Researcher: The target is an ArsR/SmtB family metalloregulator transcription factor from Heimdallarchaeum, with this sequence: MKNYNKKTDTELKNKLSELTEIGIIPETEEDRLKKLKELKDMICNFINERSVLEYEKVFKALGSKTRLAILQLIMSGVRCSCEIEFLLELSQSTVSHHLKILSESRIIRLEKSGKWVFAFPVVNQEFSKDLFIELLNIIF

The starting minibinder is: PTIGQKFKEIMLDFAKEDVSDEGLEGLFQLLFYLIPHRDYLMNGEETEEDRKKKKEIKKELEKMAKETKDEPYKQVLEKIIKAL

This is the structural model for those sequences.
């Protein structure tokens, strides 16, 4: 949560006055400011929730057509990065980059064996259930 | 309710129970398979194109049900096939 700043409050009050004058907000300036302070506390708590931070990493990882294709392959039983390179016609460095992002989101895990890199789905009962339910609600 | 809403309810009910690691992995496999079919599942009609999509989806769901070793997840797939 950011610290109070008198200069910021003065600038906000001026903007709220302007918004009231042009009819954008229906409340008085005072009532609106009270509402905003309550929302600030709520949104700071929301942003700092561990689940929200973990979901941010997941959504960033899934926000790529290439990573969705890689994940579909892994869910279908593909394991070796070399297989992914072949199937998607991507370089080793490109596939490695995408696998790192997916791994950092905890959707997959990577194992190295000699020159081989293998990717597996990650199943963690609490995290994976929460993620599944959230994705299901977004899609349907 | 739409086909998608029926699928959602079935999957949601299963996810809230004591699900094995294999069953939960199966749910993700199923979800990612369904993503490209969302428009049909939520908005589909009885057009010829939609009948083709239904047949294709049913065939793949039956394949998943045959391949899984997790009996509770297999039962979920069978419920979803029936709701299709």
């Amino acid at each position: 949560m950011k610290n109070y700043n008198k200069k910021t409050d003065t600038e906000l009050k001026n903007k709220l006055s302007e918004l009231t004058e042009i009819g954008i907000i229906p409340e008085t300036e005072e009532d609106r400011l009270k509402k905003l302070k309550e929302l600030k506390d709520m949104i700071c708590n929301f942003i700092n929730e561990r689940s929200v931070l973990e979901y941010e990493k997941v959504f960033k990882a899934l926000g790529s057509k290439t990573r969705l294709a890689i994940l579909q392959l892994i869910m279908s039983g593909v394991r070796c990065s070399c297989e992914i390179e072949f199937l998607l016609e991507l370089s080793q460095s490109t596939v490695s980059h995408h696998l790192k992002i997916l791994s950092e989101s905890r959707i997959i895990r990577l194992e190295k064996s000699g020159k081989w890199v293998f990717a597996f789905p990650v199943v963690n009962q609490e995290f994976s259930k929460d993620l599944f339910i959230e994705l299901l609600n977004i899609i349907f | 309710p739409t086909i998608g809403q029926k699928f959602k309810e079935i999957m949601l009910d299963f996810a809230k129970e004591d699900v094995s690691d294999e069953g939960l992995e199966g749910l993700f496999q199923l979800l990612f398979y369904l993503i490209p079919h969302r428009d049909y599942l939520m908005n589909g009609e009885e057009t010829e194109e939609d009948r083709k999509k239904k047949k294709e989806i049913k065939k793949e769901l039956e394949k998943m049900a045959k391949e899984t070793k997790d009996e509770p997840y297999k039962q979920v797939l069978e419920k979803i096939i029936k709701a299709l």

Modeller: Every structure and outcome discussed here is a computational prediction, not a measurement.

Researcher: What does E25I+Q29R do in the binder's second helix?

Modeller: The pair is computed to be favorable and becomes the template, the design that further changes build on. E25 rests against the target's P121, while I25 also reaches M75 and V123, a nonpolar patch that plausibly suits isoleucine better. Q29 only grazes target M75, whereas the longer R29 lies against M75 and S76. Either change could be responsible.

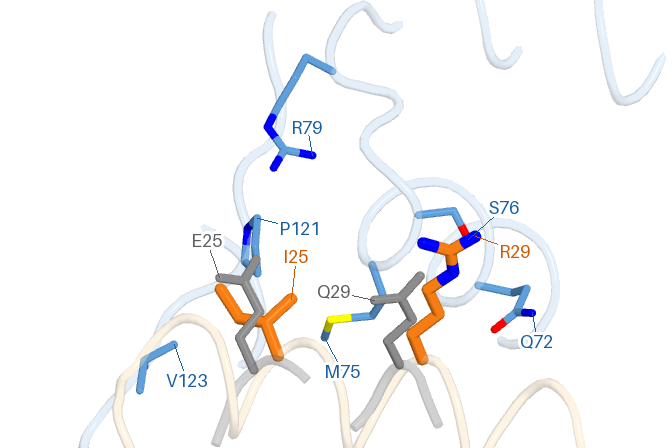
E25I+Q29R near target M75, S76, P121 and V123, with old side chains gray, new ones orange and target residues blue. In every panel, a dashed line is a polar contact in that particular model; only those that persist from model to model count as bonds in the text.

Researcher: How about V19I+F32L+K82E, in the loop after the first helix, the second helix and the fourth, respectively?

Modeller: This candidate is computed to be favorable, so all three changes enter the template. I19 keeps valine's backbone hydrogen bond to target Q125 and its contact with K129. The smaller L32 retains target L71 and Q72 but gives up M75, and binder L31 gains target F140. Position 82 makes no lasting contact either way. The contacts don't single out a cause.

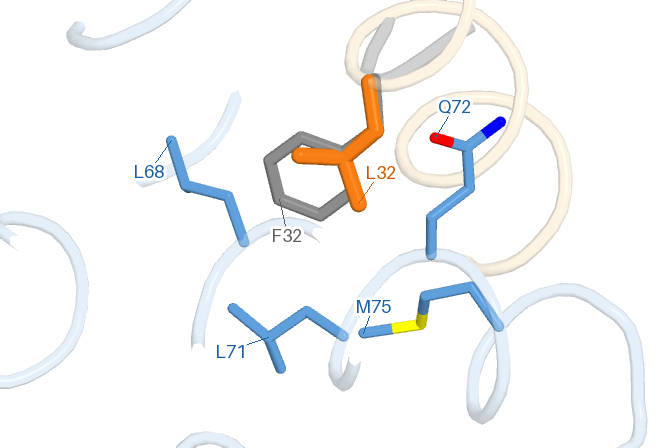
F32L beside target L68, L71, Q72 and M75.

Researcher: And M11W+I19R+L34V, spanning the first helix, loop and second helix?

Modeller: That is computed to be strongly unfavorable. M11 touches target F132, L136 and F140, but W11 loses F132, perhaps because a rigid ring fits less readily than flexible methionine. R19 no longer leans on target K129, while V34 keeps F140. Binder L12 and A15 also lose contacts, and a new salt bridge from binder D18 to target K129 doesn't compensate.

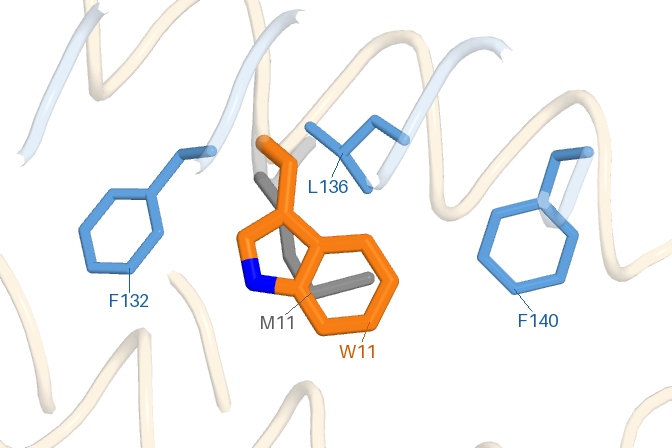
M11W with target F132, L136 and F140.

Researcher: What happens with F28Y+R29F+L31Y, all in the second helix?

Modeller: Together they are computed to be highly unfavorable. Both tyrosines form hydrogen bonds to the target's backbone, but position 28 loses target M75 and position 31 loses F140. F29 gives up arginine's hydrogen bond to target S76 and spreads onto L68, L71 and Q72, while binder L32 loses the latter two. The added rings may be disturbing the helix's fit.

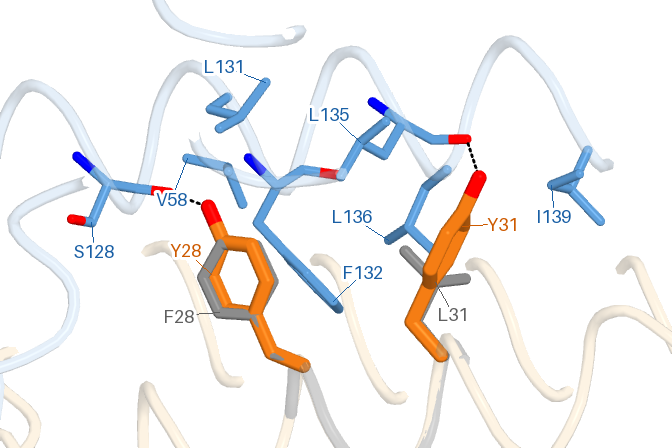
F28Y+L31Y near target S128, F132 and L135, with the old binder laid onto the new pose.

Researcher: In the same helix, what about D21N+L31V?

Modeller: It is computed to be unfavorable by a wide margin. N21 preserves aspartate's contact with target V123 and hydrogen bond to Q125. L31 spans target F132, L135, L136, I139 and F140, but the shorter valine reaches only F132 and L136. Lost nonpolar contact is a likely cause, though removing the charge at 21 could also matter.

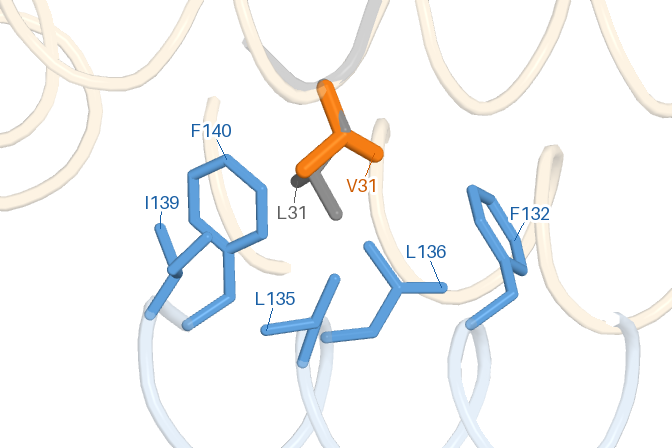
L31V among target F132, L135, L136, I139 and F140.

Researcher: How does D21I+L24S+L32T fare along that helix?

Modeller: This set is computed to be strongly unfavorable, and the binder cannot be placed reliably. In the template, D21 bonds to target Q125, L24 lies against Q125, S128 and K129, and L32 meets L71 and Q72. Isoleucine cannot make that side-chain hydrogen bond, and serine and threonine offer less nonpolar surface, which may explain it.

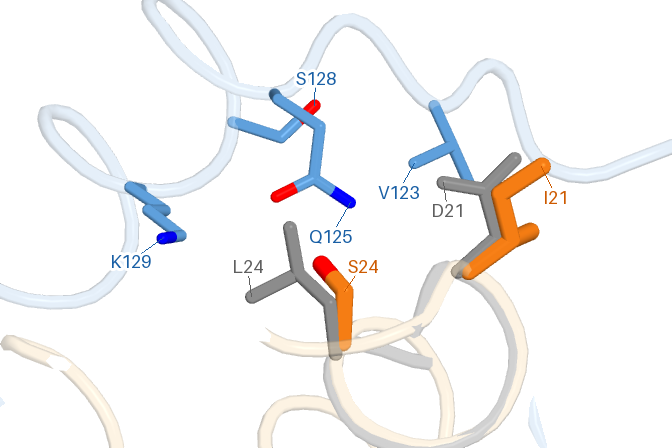
D21I+L24S near target V123, Q125, S128 and K129, with the candidate laid onto the template's pose.

Researcher: What if the second helix takes L24Y+L27W?

Modeller: The result is computed to be very unfavorable, with no dependable binding arrangement. The template's L24 sits against target S128 and K129, and its L27 against F132. Large rings may not fit where these leucines do, but there are no trustworthy new contacts to confirm that.

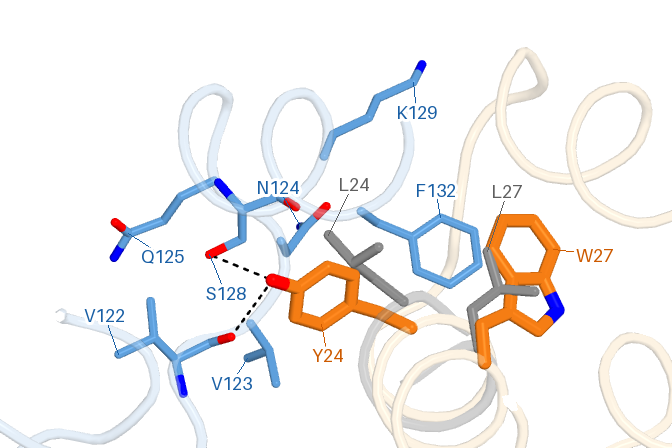
L24Y+L27W with target Q125, S128, K129 and F132.

Researcher: And F28E+L31E, a helical turn apart?

Modeller: These changes are computed to be severely unfavorable. Of F28's target partners, M75, S128, L131 and F132, glutamate keeps only M75. E31 bonds to the backbone of target L136 but loses F140, and binder M11 and I25 also shed contacts. Burying carboxylates against this largely hydrophobic surface is probably costly.

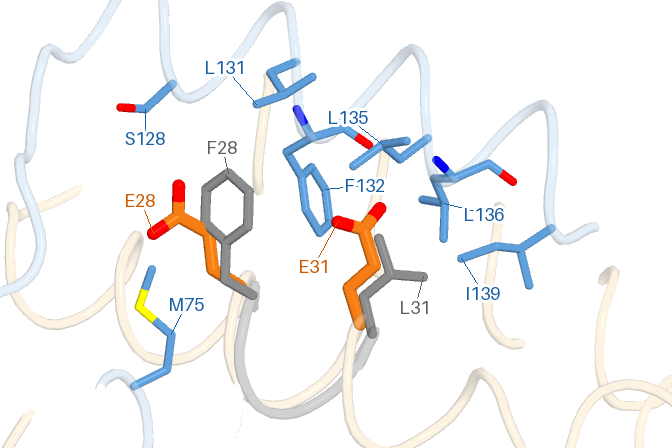
F28E+L31E near target M75, L131, F132, L135 and L136.

Researcher: What does R29K+L31F+L34V do in that helix?

Modeller: Although each keeps its chemical class, the combination is computed to be strongly unfavorable. K29 still touches target M75 and S76 but lacks arginine's hydrogen bond. F31 loses target F140, which V34 retains. Binder M11 also parts from target F140, and binder I35 from I139, suggesting that shape matters here as well as hydrophobicity.

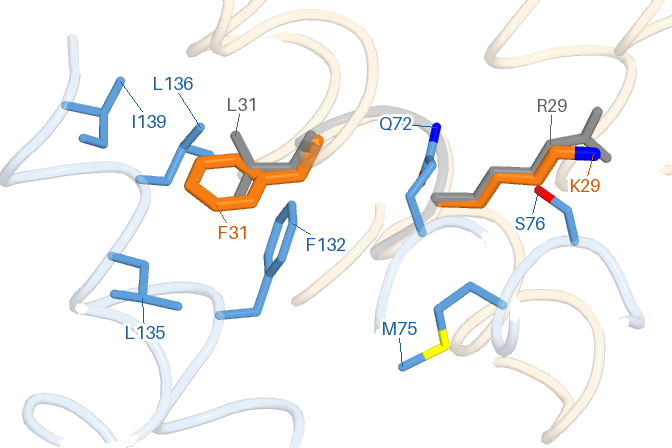
R29K+L31F with target M75, S76, F132, L135 and I139.

Researcher: How does D21E+L32Q compare with the template?

Modeller: It is computed to be highly unfavorable. The longer E21 stays on target V123 but loses the hydrogen bond to Q125. Polar Q32 merely brushes target Q72, where leucine rests on both L71 and Q72. Binder I25 and L31 lose contacts too, so the second helix may sit less snugly.

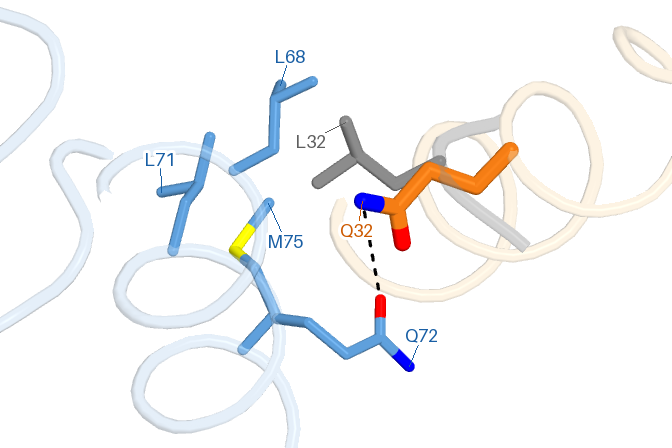
L32Q beside target L68, L71, Q72 and M75.

Researcher: What about K8L+L27M+R29Q, across the first two helices?

Modeller: That candidate is computed to be very unfavorable, and its position on the target is uncertain. The template's K8 lies along target L136, N137 and F140 and bonds to N137, which a leucine side chain cannot do. The other changes alter L27, which meets target F132, and R29, which bonds to target S76. Lost polar contacts are one possible explanation.

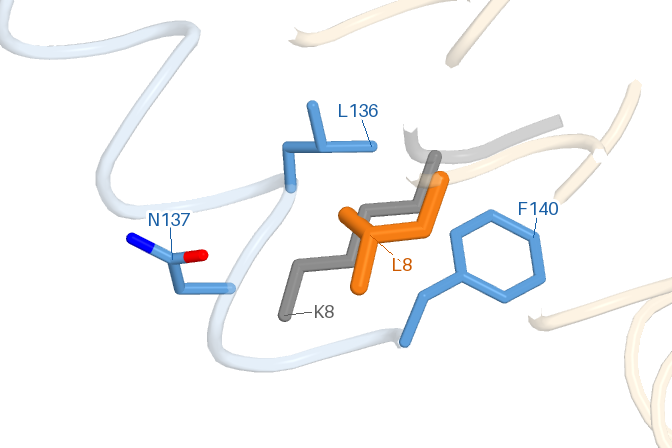
K8L near target L136, N137 and F140, with the candidate laid onto the template's pose.

Researcher: And L12F+I35Y, one in each of those helices?

Modeller: The pair is computed to be strongly unfavorable. L12 touches target I133 and L136, whereas F12 keeps only I133. Y35 meets target I139 as isoleucine does. Meanwhile binder L31 loses target L136 and F140, and binder L32 loses L71, as though the bulkier rings prop the surfaces apart.

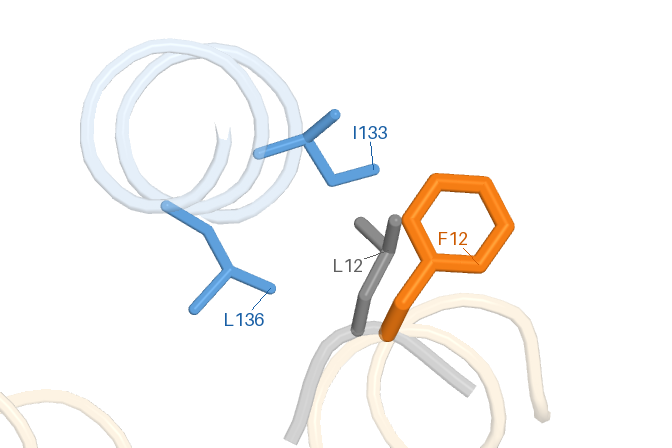
L12F with target I133 and L136.

Researcher: What comes of L12V+D21V?

Modeller: This is computed to be unfavorable by a large margin. The shorter V12 leaves target I133 and scarcely reaches L136. V21 keeps target V123 but has no polar group for Q125. Binder A15 and K16 pick up target I133, yet binder I25 loses P121 and V123. With the F12 candidate, this suggests leucine's size suits position 12, though neither isolates it.

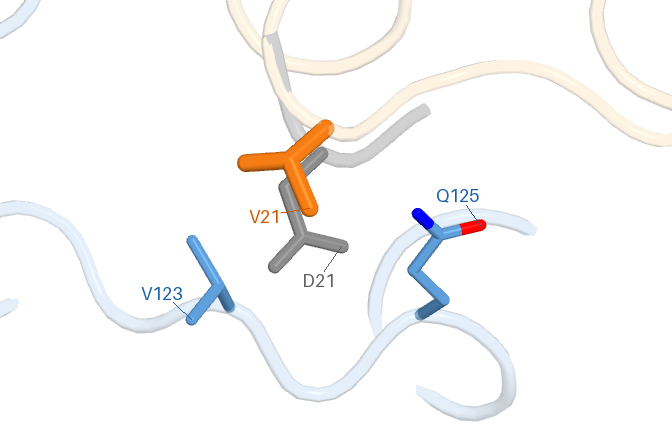
D21V beside target V123 and Q125.

Researcher: How about D18A+S20N+L24H, in the loop and second helix?

Modeller: Those changes are computed to be unfavorable. D18 and S20 only skim target K129 and Q125, respectively, and their replacements make no persistent contact. H24 touches target V123 in place of leucine's Q125, S128 and K129, and binder D21 loses its bond to target Q125. A polar ring may fill leucine's site poorly.

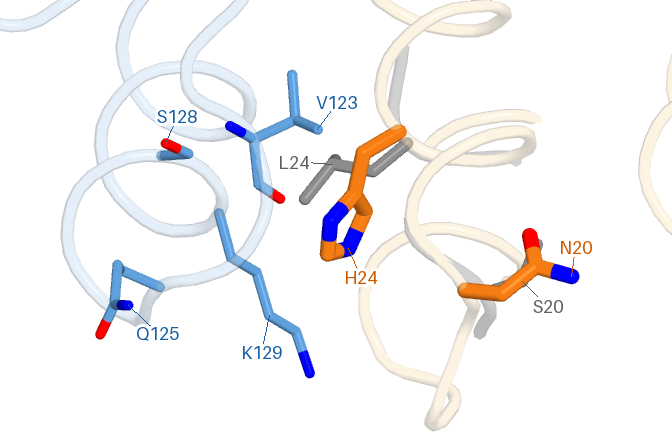
S20N+L24H near target V123, Q125, S128 and K129.

Researcher: And S20R+F28Y, in the same two segments?

Modeller: The combination is computed to be unfavorable. R20, like serine, hardly engages target Q125. Y28 keeps phenylalanine's partners and adds hydrogen bonds to the backbone of target S128 and F132, but binder L31 loses target L136 and F140. Accommodating the hydroxyl may cost nearby packing, consistent with the earlier Y28 candidate.

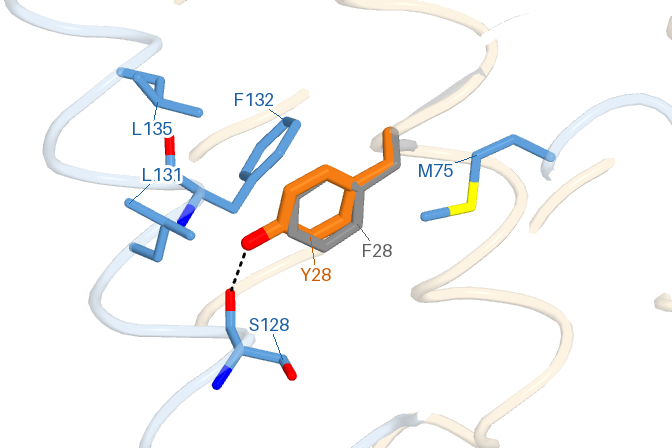
F28Y among target M75, S128, L131, F132 and L135.

Researcher: What does E9K+Y73F do, in the first and fourth helices?

Modeller: It is computed to be favorable, and both changes join the template. One reverses a charge and the other removes a hydroxyl, but neither position steadily touches the target before or after. A backbone hydrogen bond appears between binder Y33 and target Q72. The effect may be indirect, since the changed residues have no contacts to explain it.

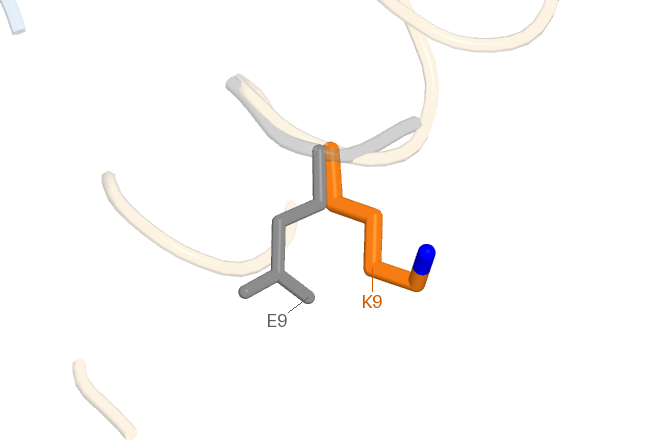
E9K, with no target residue close enough to be drawn.

Researcher: From there, what about I19Y+L31R, in the loop and second helix?

Modeller: That is computed to be severely unfavorable, leaving no reliable model of the complex. I19 normally rests on target K129, and L31 among F132, L135, L136, I139 and F140. A charge probably suits that hydrophobic cluster poorly, as with glutamate, although the tyrosine may contribute.

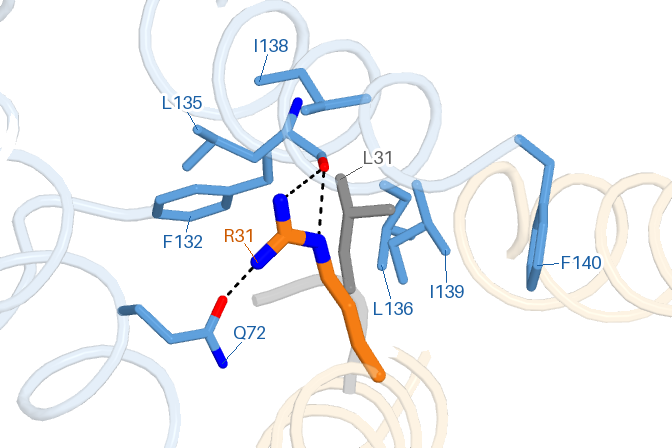
L31R with target F132, L135, L136, I139 and F140.

Researcher: How does A15L+I19V fare, in the first helix and loop?

Modeller: This candidate is computed to be unfavorable. L15 keeps alanine's contact with target F132 and adds packing and a backbone hydrogen bond with K129. V19 has the same partners as isoleucine. However, binder L24 shifts from target S128 to V123 and Q125, and binder F28 loses S128 and L131. Extra bulk at 15 may displace the second helix.

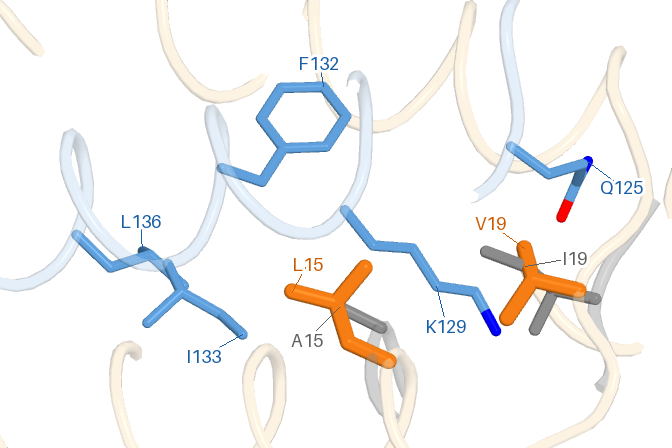
A15L+I19V near target Q125, K129 and F132.

Researcher: And K8Y+M11V, both in the first helix?

Modeller: They are computed to be strongly unfavorable. Y8 reproduces lysine's contacts, including the hydrogen bond to target N137. V11 keeps target F132 and L136 but falls short of F140, which binder L31 and R38 also lose. Binder Y33's bond to target Q72 disappears as well. Poorer coverage of target F140 is a plausible cause, and either change could bring it about.

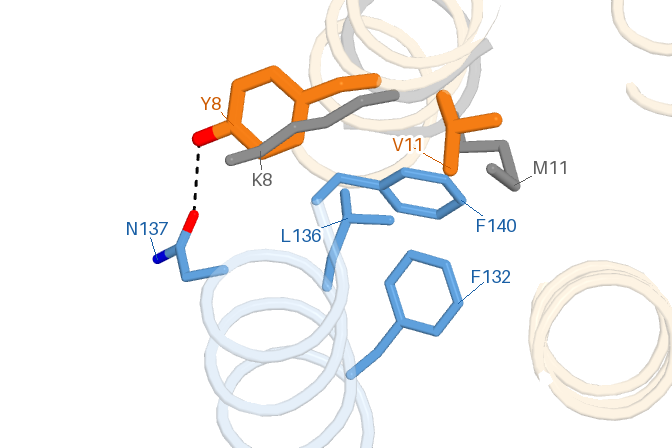
K8Y+M11V with target F132, L136, N137 and F140.

Researcher: Which design is best overall?

Modeller: The template carrying E9K+V19I+E25I+Q29R+F32L+Y73F+K82E is computed to be far more favorable than the start, with a confidently predicted interface. Its sequence is: PTIGQKFKKIMLDFAKEDISDEGLIGLFRLLLYLIPHRDYLMNGEETEEDRKKKKEIKKELEKMAKETKDEPFKQVLEKIIEAL

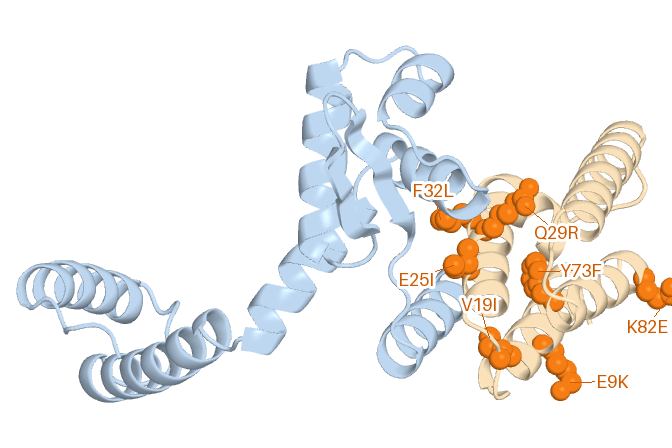
The whole final complex, with the target pale blue, the binder pale orange and side chains that differ from the start as orange spheres.

Researcher: What does this target want from a binder?

Modeller: The predictions favor a closely fitted hydrophobic face against the target's F132, L135, L136, I139 and F140. Because the changes come in groups, individual preferences are inferences. At the binder's center, the favored residues are leucine at 31 and phenylalanine at 28. Around them sit a long, flexible M11, a small A15, aliphatic side chains at 12, 24, 27, 34 and 35, and R38, L41 and M42 covering target F140.

Toward the edges, the predictions favor nonpolar I25 against target M75, P121 and V123, and L32 against target L71 and Q72. They also favor keeping the hydrogen bonds from binder K8, D21 and R29 to target N137, Q125 and S76, respectively, and those from the binder's loop backbone to target Q125 and K129.

They disfavor charge or tyrosine at binder positions 28 and 31, shorter side chains at 11, 12 and 31, and bulky rings in place of the aliphatic core. A new hydrogen bond or salt bridge is not expected to help when it comes at the expense of that packing.